The target is a WXG100 family type VII secretion target from Bacillota.

Target sequence: MLQEWIEVQFNRLQELADQMQTTADQIRLLADEKICQLLLETKLCWMGESADLFMEREVRLCTRLSGEADELKKVARMVEGYAKAMYCAEKCNEAIGNLRTY

Starting minibinder: MTDIEKAIELAEDSFRSAADFLEDVEEELVENFVEARGDGDDDPDDDGDPDDPEKVIRALGALIIAVEEQRAKLV

Predicted structure:
């Protein structure tokens, strides 16, 4: 029963971390593929200062998107860290409880 | 206080920050596009960029909704 609860919580936090990694990957794909393709099409079709300014701003957006993706992955690793800490602590408590009558 | 509660709080805060950031990017992308093309009311050249800003905007919107759904599921 307690073992089942800890396994459920560990899996829950691992799934959460995986979802955060997926979100980060989707943000990267937005920058690396969709905005990058928009820049290429703009370069082929638009000329002038307005087009150059738009492309410069879109490059900046890609950089910011990549930074957000990296931050999400950093937090995902922290969530995994808490999941592992919880699992190890509960395994230790289980061993102690098996020696007692609690 | 618990490691579970800390992990969920971190994830919620991170998803909230990501959703806010993506909304800012969406707004900026629209503004950048309008500014770049708004000079020519009769611009004949939807030819060069037919729906790519729209595709990026839709992808952003879908991702924002997905992030908000993840936040709502954190209990």
């Amino acid at each position: 029963m307690l073992q089942e609860w800890i396994e459920v919580q560990f899996n829950r936090l691992q799934e959460l971390a995986d979802q955060m990694q997926t979100t980060a990957d989707q943000i990267r794909l937005l920058a690396d593929e969709k905005i990058c393709q928009l820049l290429l099409e703009t370069k082929l079709c638009w000329m002038g200062e307005s087009a150059d300014l738009f492309m410069e701003r879109e490059v900046r957006l890609c950089t910011r998107l990549s930074g957000e993706a990296d931050e999400l992955k950093k937090v995902a690793r922290m969530v995994e860290g808490y999941a592992k800490a919880m699992y190890c602590a509960e395994k230790c408590n289980e061993a102690i409880g098996n020696l007692r009558t609690y | 206080m618990t490691d579970i509660e800390k992990a969920i709080e971190l994830a919620e805060d991170s998803f909230r920050s990501a959703a806010d950031f993506l909304e800012d990017v969406e707004e900026e992308l629209v503004e950048n596009f309008v500014e770049a093309r708004g000079d020519g009311d009769d611009d004949p050249d939807d030819d060069g960029d037919p729906d790519d800003p729209e595709k990026v905007i839709r992808a952003l919107g879908a991702l924002i909704i997905a992030v908000e759904e993840q936040r709502a599921k954190l209990v």

Nothing here was measured in the lab: every structure and outcome is a computational prediction.

## Mutant 1

Phe21Ile and Gln70Phe are made in the starting design, the initial baseline. In the binder's first helix, Phe21 lies against target Arg64, Leu65 and Glu68; in its second, Gln70 meets target Gln19.

The mutant performs on a par with the baseline in silico and is not kept. The binder shifts, Ile21 no longer reaches target Leu65, and Phe70 rests on target Gln26 and Ile27. Gains and losses may cancel.

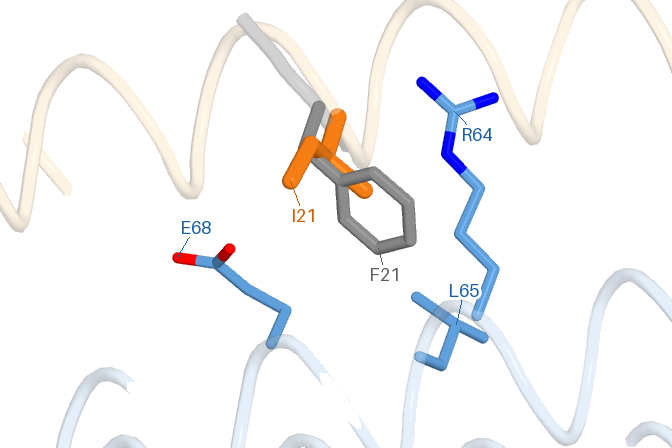
Phe21Ile beside target Arg64, Leu65 and Glu68, with the old side chain in gray, the new one in orange and target residues in blue. Each close-up shows one of several predicted models, with close polar atoms joined by dashes; the discussion ignores those that don't recur across predictions.

## Mutant 2

Ser14Val, Phe21Trp and Asn32Asp all fall in the first helix. Ser14 touches target Val75, and Phe21 covers the patch around target Leu65. Asn32 contacts target Phe54 and Arg57 and hydrogen-bonds to Glu58.

The set is predicted to destabilize the complex and is dropped. Val14 adds target Met20, Trp21 trades target Arg64 for Ile27, and Asp32 forms a salt bridge with target Arg57, close to the like-charged Glu58. The binder moves and loses contacts near its N-terminus, perhaps to accommodate the bulkier tryptophan.

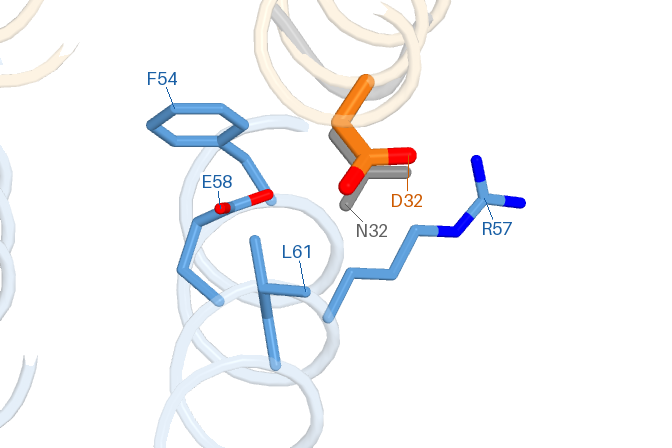
Asn32Asp with target Phe54, Arg57, Glu58 and Leu61.

## Mutant 3

Pro53Gly, Ala59Gln and Gln70Lys replace second-helix residues that touch target Leu38, Lys34 and Gln19, respectively.

Predicted stability is essentially unchanged, so the baseline stays. None of the new residues holds a steady contact with the target, which suggests that the original contacts contribute little.

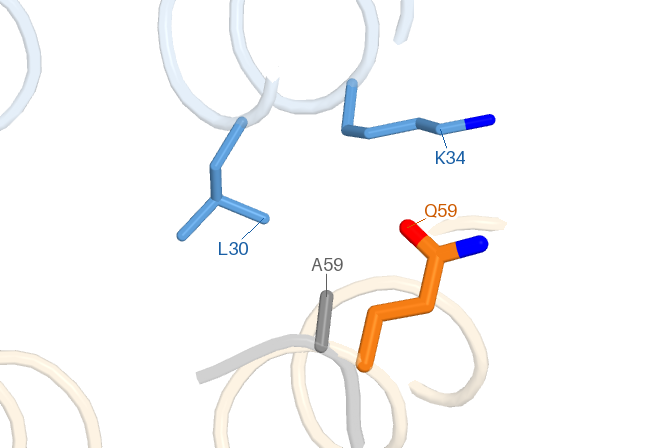
Ala59Gln near target Leu30 and Lys34.

## Mutant 4

Glu28Ile removes a first-helix residue that leans on target Leu61 and forms a salt bridge with Arg64. Val56Gly removes a second-helix side chain set against target Lys34 and Ile35.

This mutant underperforms in silico and is discarded. Ile28 retains target Leu61 but cannot pair with the arginine, Gly56 only grazes target Trp46, and the binder repositions. The lost charge pair could be responsible, as could glycine's lack of a side chain and low helix propensity.

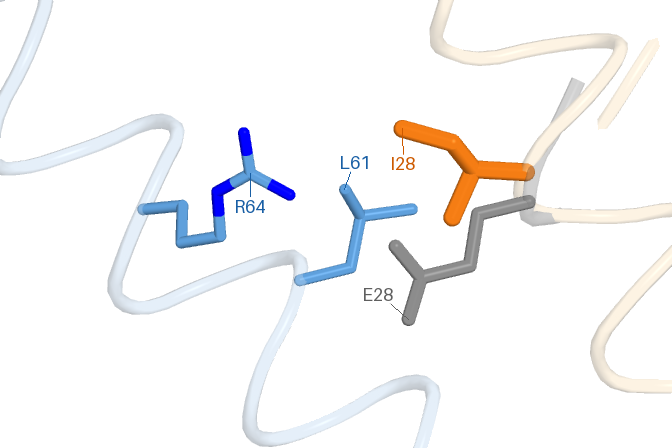
Glu28Ile with target Leu61 and Arg64.

## Mutant 5

Leu10Val, Phe21His and Leu22Lys alter the first helix. Leu10 contacts target Val75 and Met78, Phe21 lies over target Arg64, Leu65 and Glu68, and Leu22 sits at the edge of target Ile27 and Leu65.

The combination falls far below the baseline in silico and is rejected. The binder cannot be placed with confidence, so its new contacts are unknown. Shortening one hydrophobic residue while making two others polar plausibly erodes the nonpolar binding face.

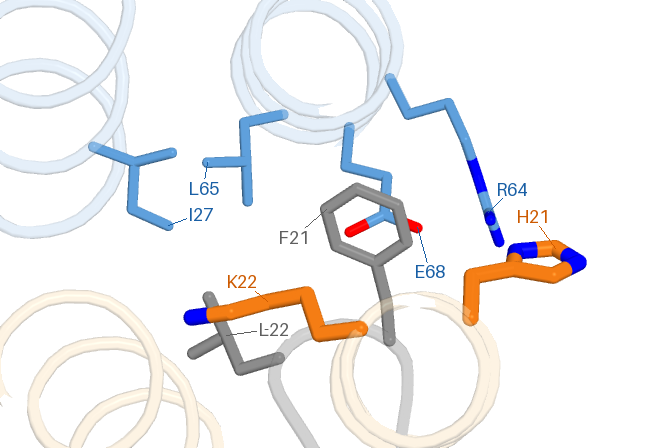
Phe21His and Leu22Lys with target Ile27, Arg64, Leu65 and Glu68.

## Mutant 6

Ala7Tyr and Leu29Trp are combined with Leu60Pro in the second helix. Ala7 nestles among target Leu13, Val79 and Tyr82, Leu29 contacts target Glu58 and Leu61, and Leu60 meets target Leu30.

A less stable complex is predicted, and the baseline is retained. Tyr7 exchanges target Leu13 for Met78, Trp29 reaches target Ile35 and hydrogen-bonds to Glu58, and Pro60 nearly loses target Leu30. Proline may distort the helix, or the aromatics may be too large for their sites.

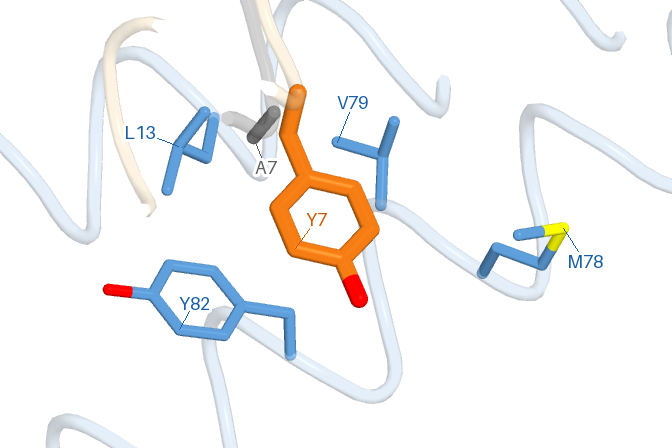
Ala7Tyr among target Leu13, Met78, Val79 and Tyr82.

## Mutant 7

Phe33Tyr and Ala36Gly lie near the end of the first helix. Both original residues contact target Phe54, and Ala36 also touches Trp46 in a target loop.

The pair is predicted to destabilize the complex severely and is not adopted. Tyr33 and Gly36 keep only marginal contact with these aromatics. The added hydroxyl may suit the nonpolar patch poorly, while glycine gives up the methyl group that covered part of it.

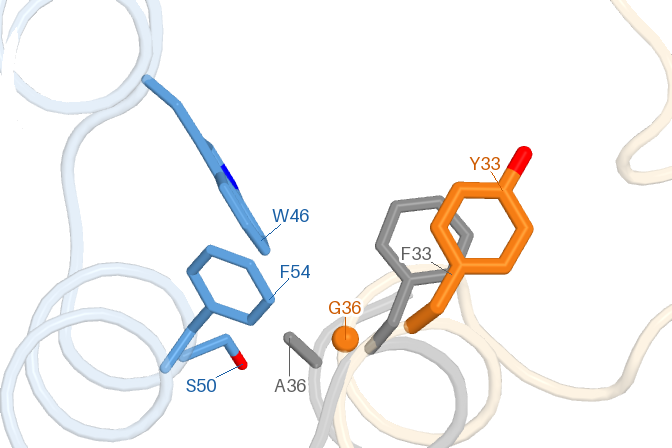
Ala36Gly and Phe33Tyr with target Trp46, Ser50 and Phe54.

## Mutant 8

Val25Ala shortens a mid-helix residue lying on target Leu61 and Leu65. Ala36Val enlarges the residue facing target Trp46 and Phe54.

In silico, the mutant underperforms the baseline, which stands. Val36 keeps both aromatics and adds target Ser50, but Ala25 loses target Leu65 and binder Glu28 comes away from target Leu61. Thinner packing over the leucines is the likelier cause.

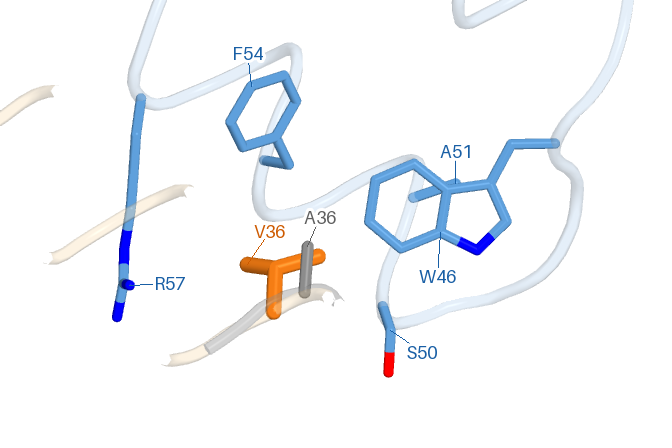
Ala36Val with target Trp46, Ser50, Phe54 and Arg57.

## Mutant 9

Asn32Asp returns, now with Pro53Leu. Asn32 touches target Phe54 and Arg57 and hydrogen-bonds to Glu58, while Pro53, early in the second helix, contacts target Leu38.

This mutant outperforms the starting design in silico and becomes the baseline. Asp32 forms a salt bridge with target Arg57 despite the nearby Glu58, Leu53 keeps target Leu38, and binder Leu29 gains target Phe54. The charge pair or leucine's larger nonpolar surface may account for the gain. Since Asp32 also appeared in mutant 2, it does not guarantee an improvement.

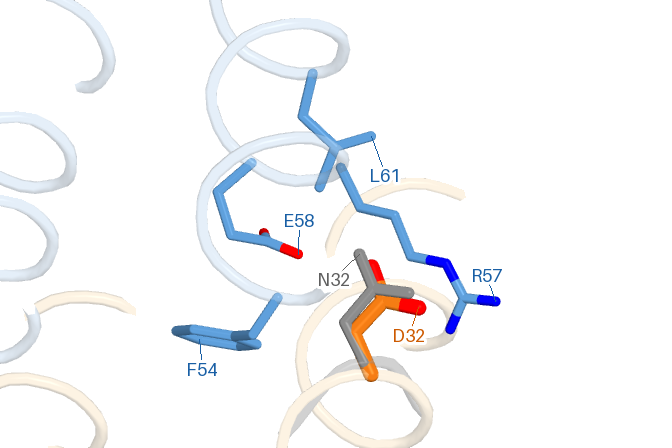
Asn32Asp beside target Phe54, Arg57, Glu58 and Leu61.

## Mutant 10

Ile4Val, Glu35Leu and Ala36Met affect both ends of the first helix. Ile4 contacts target Trp5, Gln9 and Met86, Glu35 pairs with target Arg57, and Ala36 touches target Trp46, Ser50 and Phe54.

The mutant roughly matches the baseline in silico and is set aside. Val4 retains only target Gln9, Leu35 swaps the salt bridge for contact with target Phe54, and Met36 keeps both aromatics. These positions appear to tolerate other nonpolar residues, although the effects could offset one another.

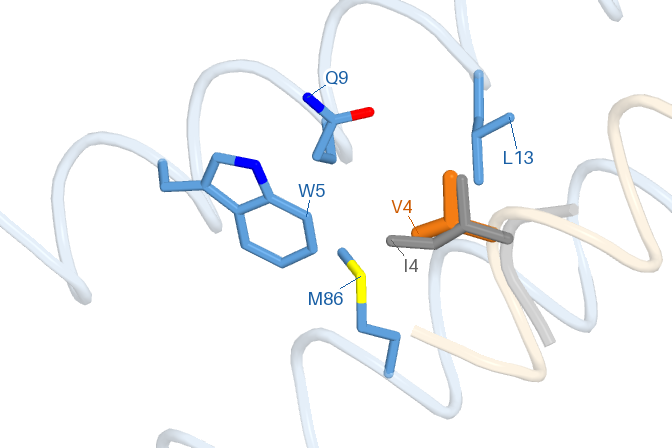
Ile4Val with target Trp5, Gln9, Leu13 and Met86.

## Mutant 11

Leu10Tyr and Leu22Glu replace two first-helix leucines. In this baseline, Leu10 rests on target Met78 and Tyr82, and Leu22 brushes target Ile27 and Leu65.

Predicted stability drops sharply, and neither mutation is kept. The binder shifts, Tyr10 contacts target Val75 instead, and Glu22 lies near target Ile27 and Leu30. As in mutant 5, a charge in these nonpolar surroundings may be costly, but both mutants also alter Leu10.

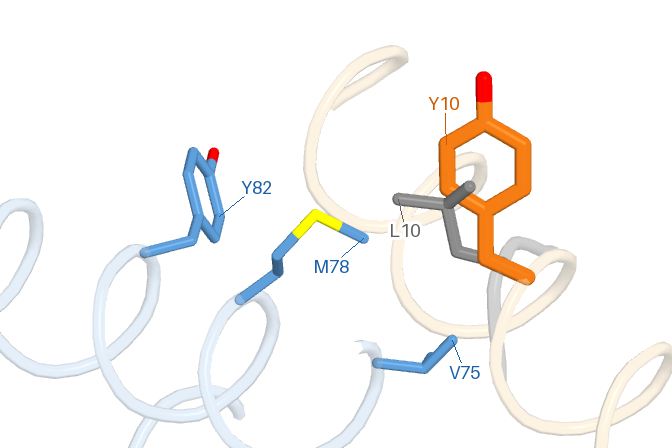
Leu10Tyr with target Val75, Met78 and Tyr82.

## Mutant 12

Leu63Arg and Gln70Leu lie along the second helix, where Leu63 contacts target Gln26 and Ile27, and Gln70 meets target Gln19.

The mutant underperforms by a wide margin in silico and is discarded. Arg63 loses target Ile27, while Leu70 adds target Leu16. Because position 70 has accepted both phenylalanine and lysine, the charge at position 63 is the stronger suspect.

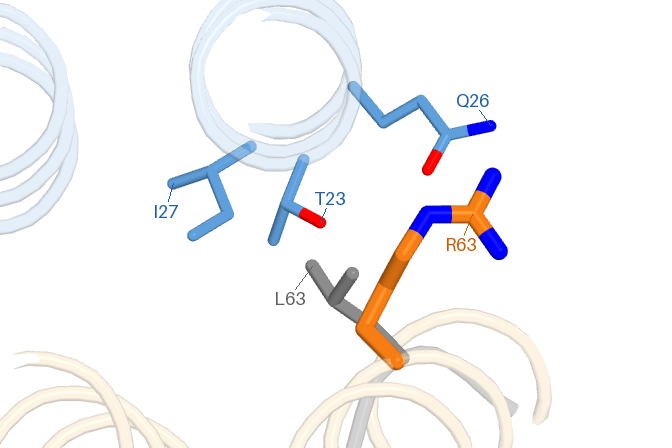
Leu63Arg near target Thr23, Gln26 and Ile27.

## Mutant 13

Asp32Asn reverts the residue that pairs with target Arg57, and Leu63Ala trims the side chain lying on target Gln26 and Ile27.

Together they are predicted to destabilize the complex greatly, so the baseline holds. Asn32 regains its hydrogen bond to target Glu58 in place of the salt bridge, Ala63 scarcely reaches target Leu30, and binder Leu53 leaves target Leu38. The result again points to a need for hydrophobic bulk at position 63, though the reversion may contribute.

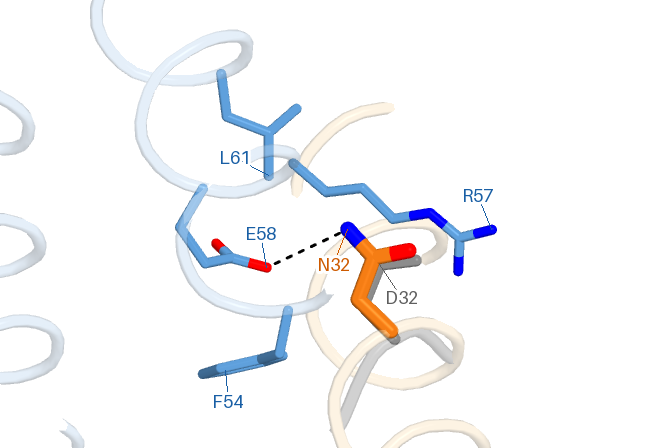
Asp32Asn with target Phe54, Arg57, Glu58 and Leu61.

## Mutant 14

Ala11Ile, Glu28Asp and Ala36Arg span the first helix. Ala11 sits against target Leu16 and Met20, Glu28 engages target Leu61 and Arg64, and Ala36 faces target Trp46, Ser50 and Phe54.

A large loss of stability is predicted, and the set is dropped. Ile11 adds target Val79, Asp28 keeps the salt bridge but loses target Leu61, and Arg36 leaves target Phe54, touching Thr42 and Trp46. Crowding at position 11, shorter reach at 28 and a charge at 36 are all plausible causes.

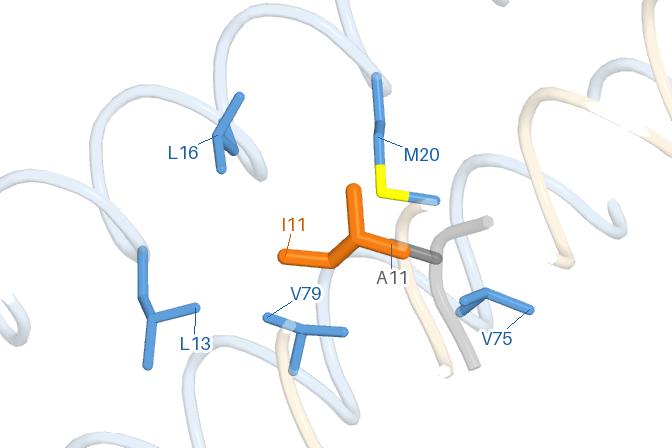
Ala11Ile among target Leu13, Leu16, Met20, Val75 and Val79.

## Mutant 15

Val25Ile and Leu74Phe enlarge one hydrophobic residue in each helix. Val25 currently contacts target Leu61, and Leu74, near the binder's C-terminus, contacts target Leu16.

The baseline far outperforms this mutant in silico and remains in place. Ile25 adds target Leu65 and Phe74 stays on target Leu16, so their own contacts do not explain the decline. Binder Ala11, however, loses target Leu16 and Met20, hinting that the added bulk unseats the first helix.

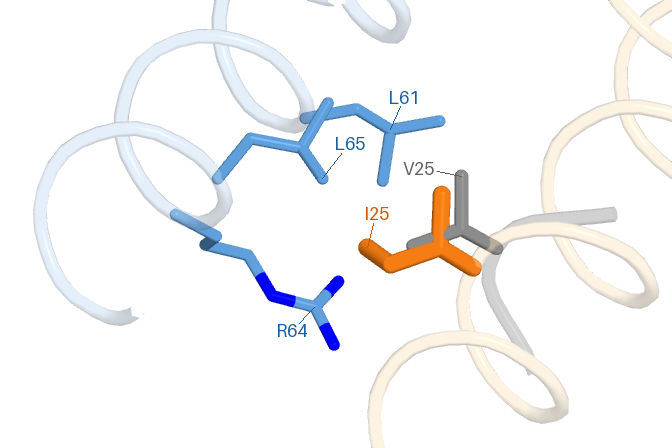
Val25Ile with target Leu61, Arg64 and Leu65.

## Mutant 16

Ile8Glu, Arg37Leu and Leu53Asp are introduced together. In the first helix, Ile8 only skims target Arg12 and Leu13, and Arg37 lies against target Trp46. In the second, Leu53 contacts target Leu38.

The mutant is predicted to stabilize the complex, and all three mutations carry into the new baseline. Glu8 forms a salt bridge with target Arg12, Leu37 keeps target Trp46, and Asp53 hydrogen-bonds to that tryptophan. The second helix also finds new partners, with binder Asp52 and Lys55 reaching target Cys45. Better charge matching and a closer hold on the target loop probably help, though no mutation is tested alone.

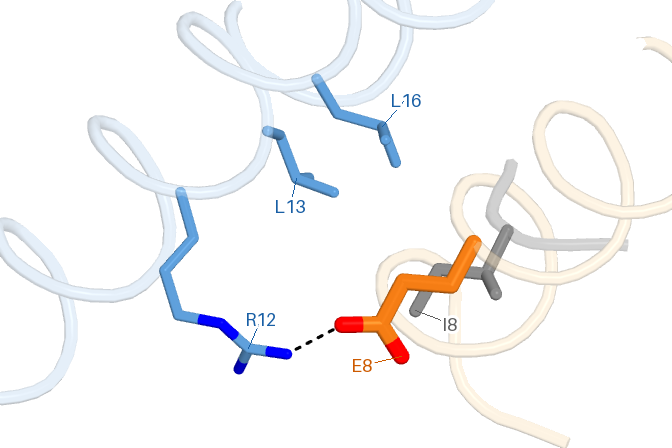
Ile8Glu with target Arg12, Leu13 and Leu16.

## Mutant 17

Ala36Val is combined with Gln70Glu and Leu74Val. Ala36 contacts target Trp46 and Phe54. In this baseline, Gln70 hydrogen-bonds to target Gln26, and Leu74 touches target Thr23.

No clear change in stability is predicted, and the baseline is kept. Val36 preserves both aromatic contacts, Glu70 touches target Gln26 and Leu30 without the hydrogen bond, and Val74 largely withdraws from target Thr23. The tolerance of Val36 here suggests that Val25Ala was the liability in mutant 8.

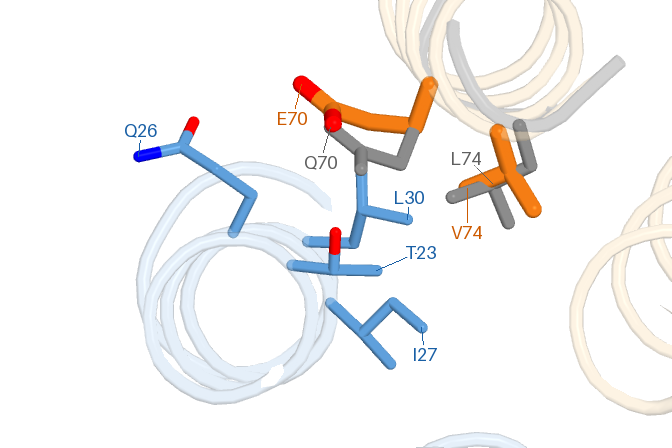
Gln70Glu and Leu74Val with target Thr23, Gln26, Ile27 and Leu30.

## Mutant 18

Phe33Val and Asp53Tyr alter residues from both helices that meet target Trp46. Phe33 lies against it and target Phe54, while Asp53 hydrogen-bonds to it.

The mutant underperforms heavily in silico and is rejected. Val33 keeps only target Phe54, and Tyr53 finds no lasting partner. Position 53 tolerated a loss of contact in mutant 3, so the missing phenylalanine is the likelier cause, although the hydrogen bond may matter in this baseline.

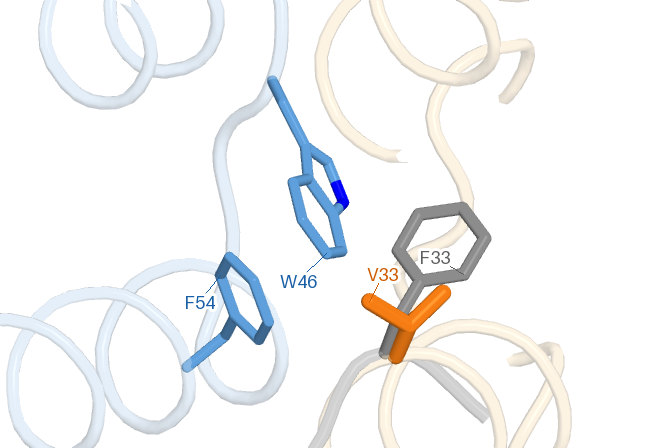
Phe33Val with target Trp46 and Phe54.

## Final design and target preferences

Mutant 16 is the best design overall, carrying Ile8Glu, Asn32Asp, Arg37Leu and Pro53Asp relative to the start. It far outperforms the starting design in silico, and its interface is predicted with confidence.

Final sequence: MTDIEKAEELAEDSFRSAADFLEDVEEELVEDFVEALGDGDDDPDDDGDPDDDEKVIRALGALIIAVEEQRAKLV

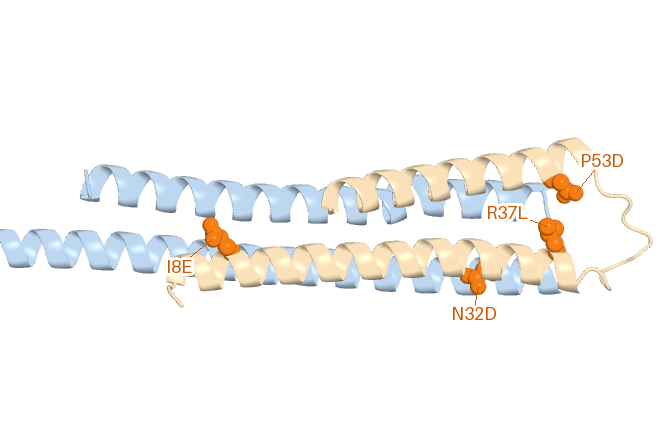
The final complex, with the target in pale blue, the binder in pale orange and side chains that differ from the start as orange spheres.

The predictions favor a closely fitted, largely nonpolar face along the binder's first helix. Since mutations were always tested in groups, the preference at each position is an inference. Small alanines at 7 and 11 suit target Leu13, Leu16, Met20 and Val79, and Leu10 covers target Met78 and Tyr82. Phe21, Leu22 and Val25 match the patch formed by target Ile27, Leu61 and Leu65. Target Trp46 and Phe54 favor phenylalanine at 33 and a nonpolar side chain at 36. The second helix appears to need leucine at 63, which finally lies against target Lys34 and Ile35, whereas position 70 is permissive.

Around this core, the predictions favor acidic residues facing the target's arginines: Glu8 at Arg12, Glu28 at Arg64, and Asp32 and Glu35 near Arg57, where only Glu35 forms a salt bridge in the final model. Asp53 and Leu37 complete the hold on target Trp46. They disfavor charges at 22, 36 and 63, extra bulk at 7, 11 and 74, resizing Leu10 or Val25, replacing Phe33, and placing glycine or proline at helical contact positions 36, 56 and 60.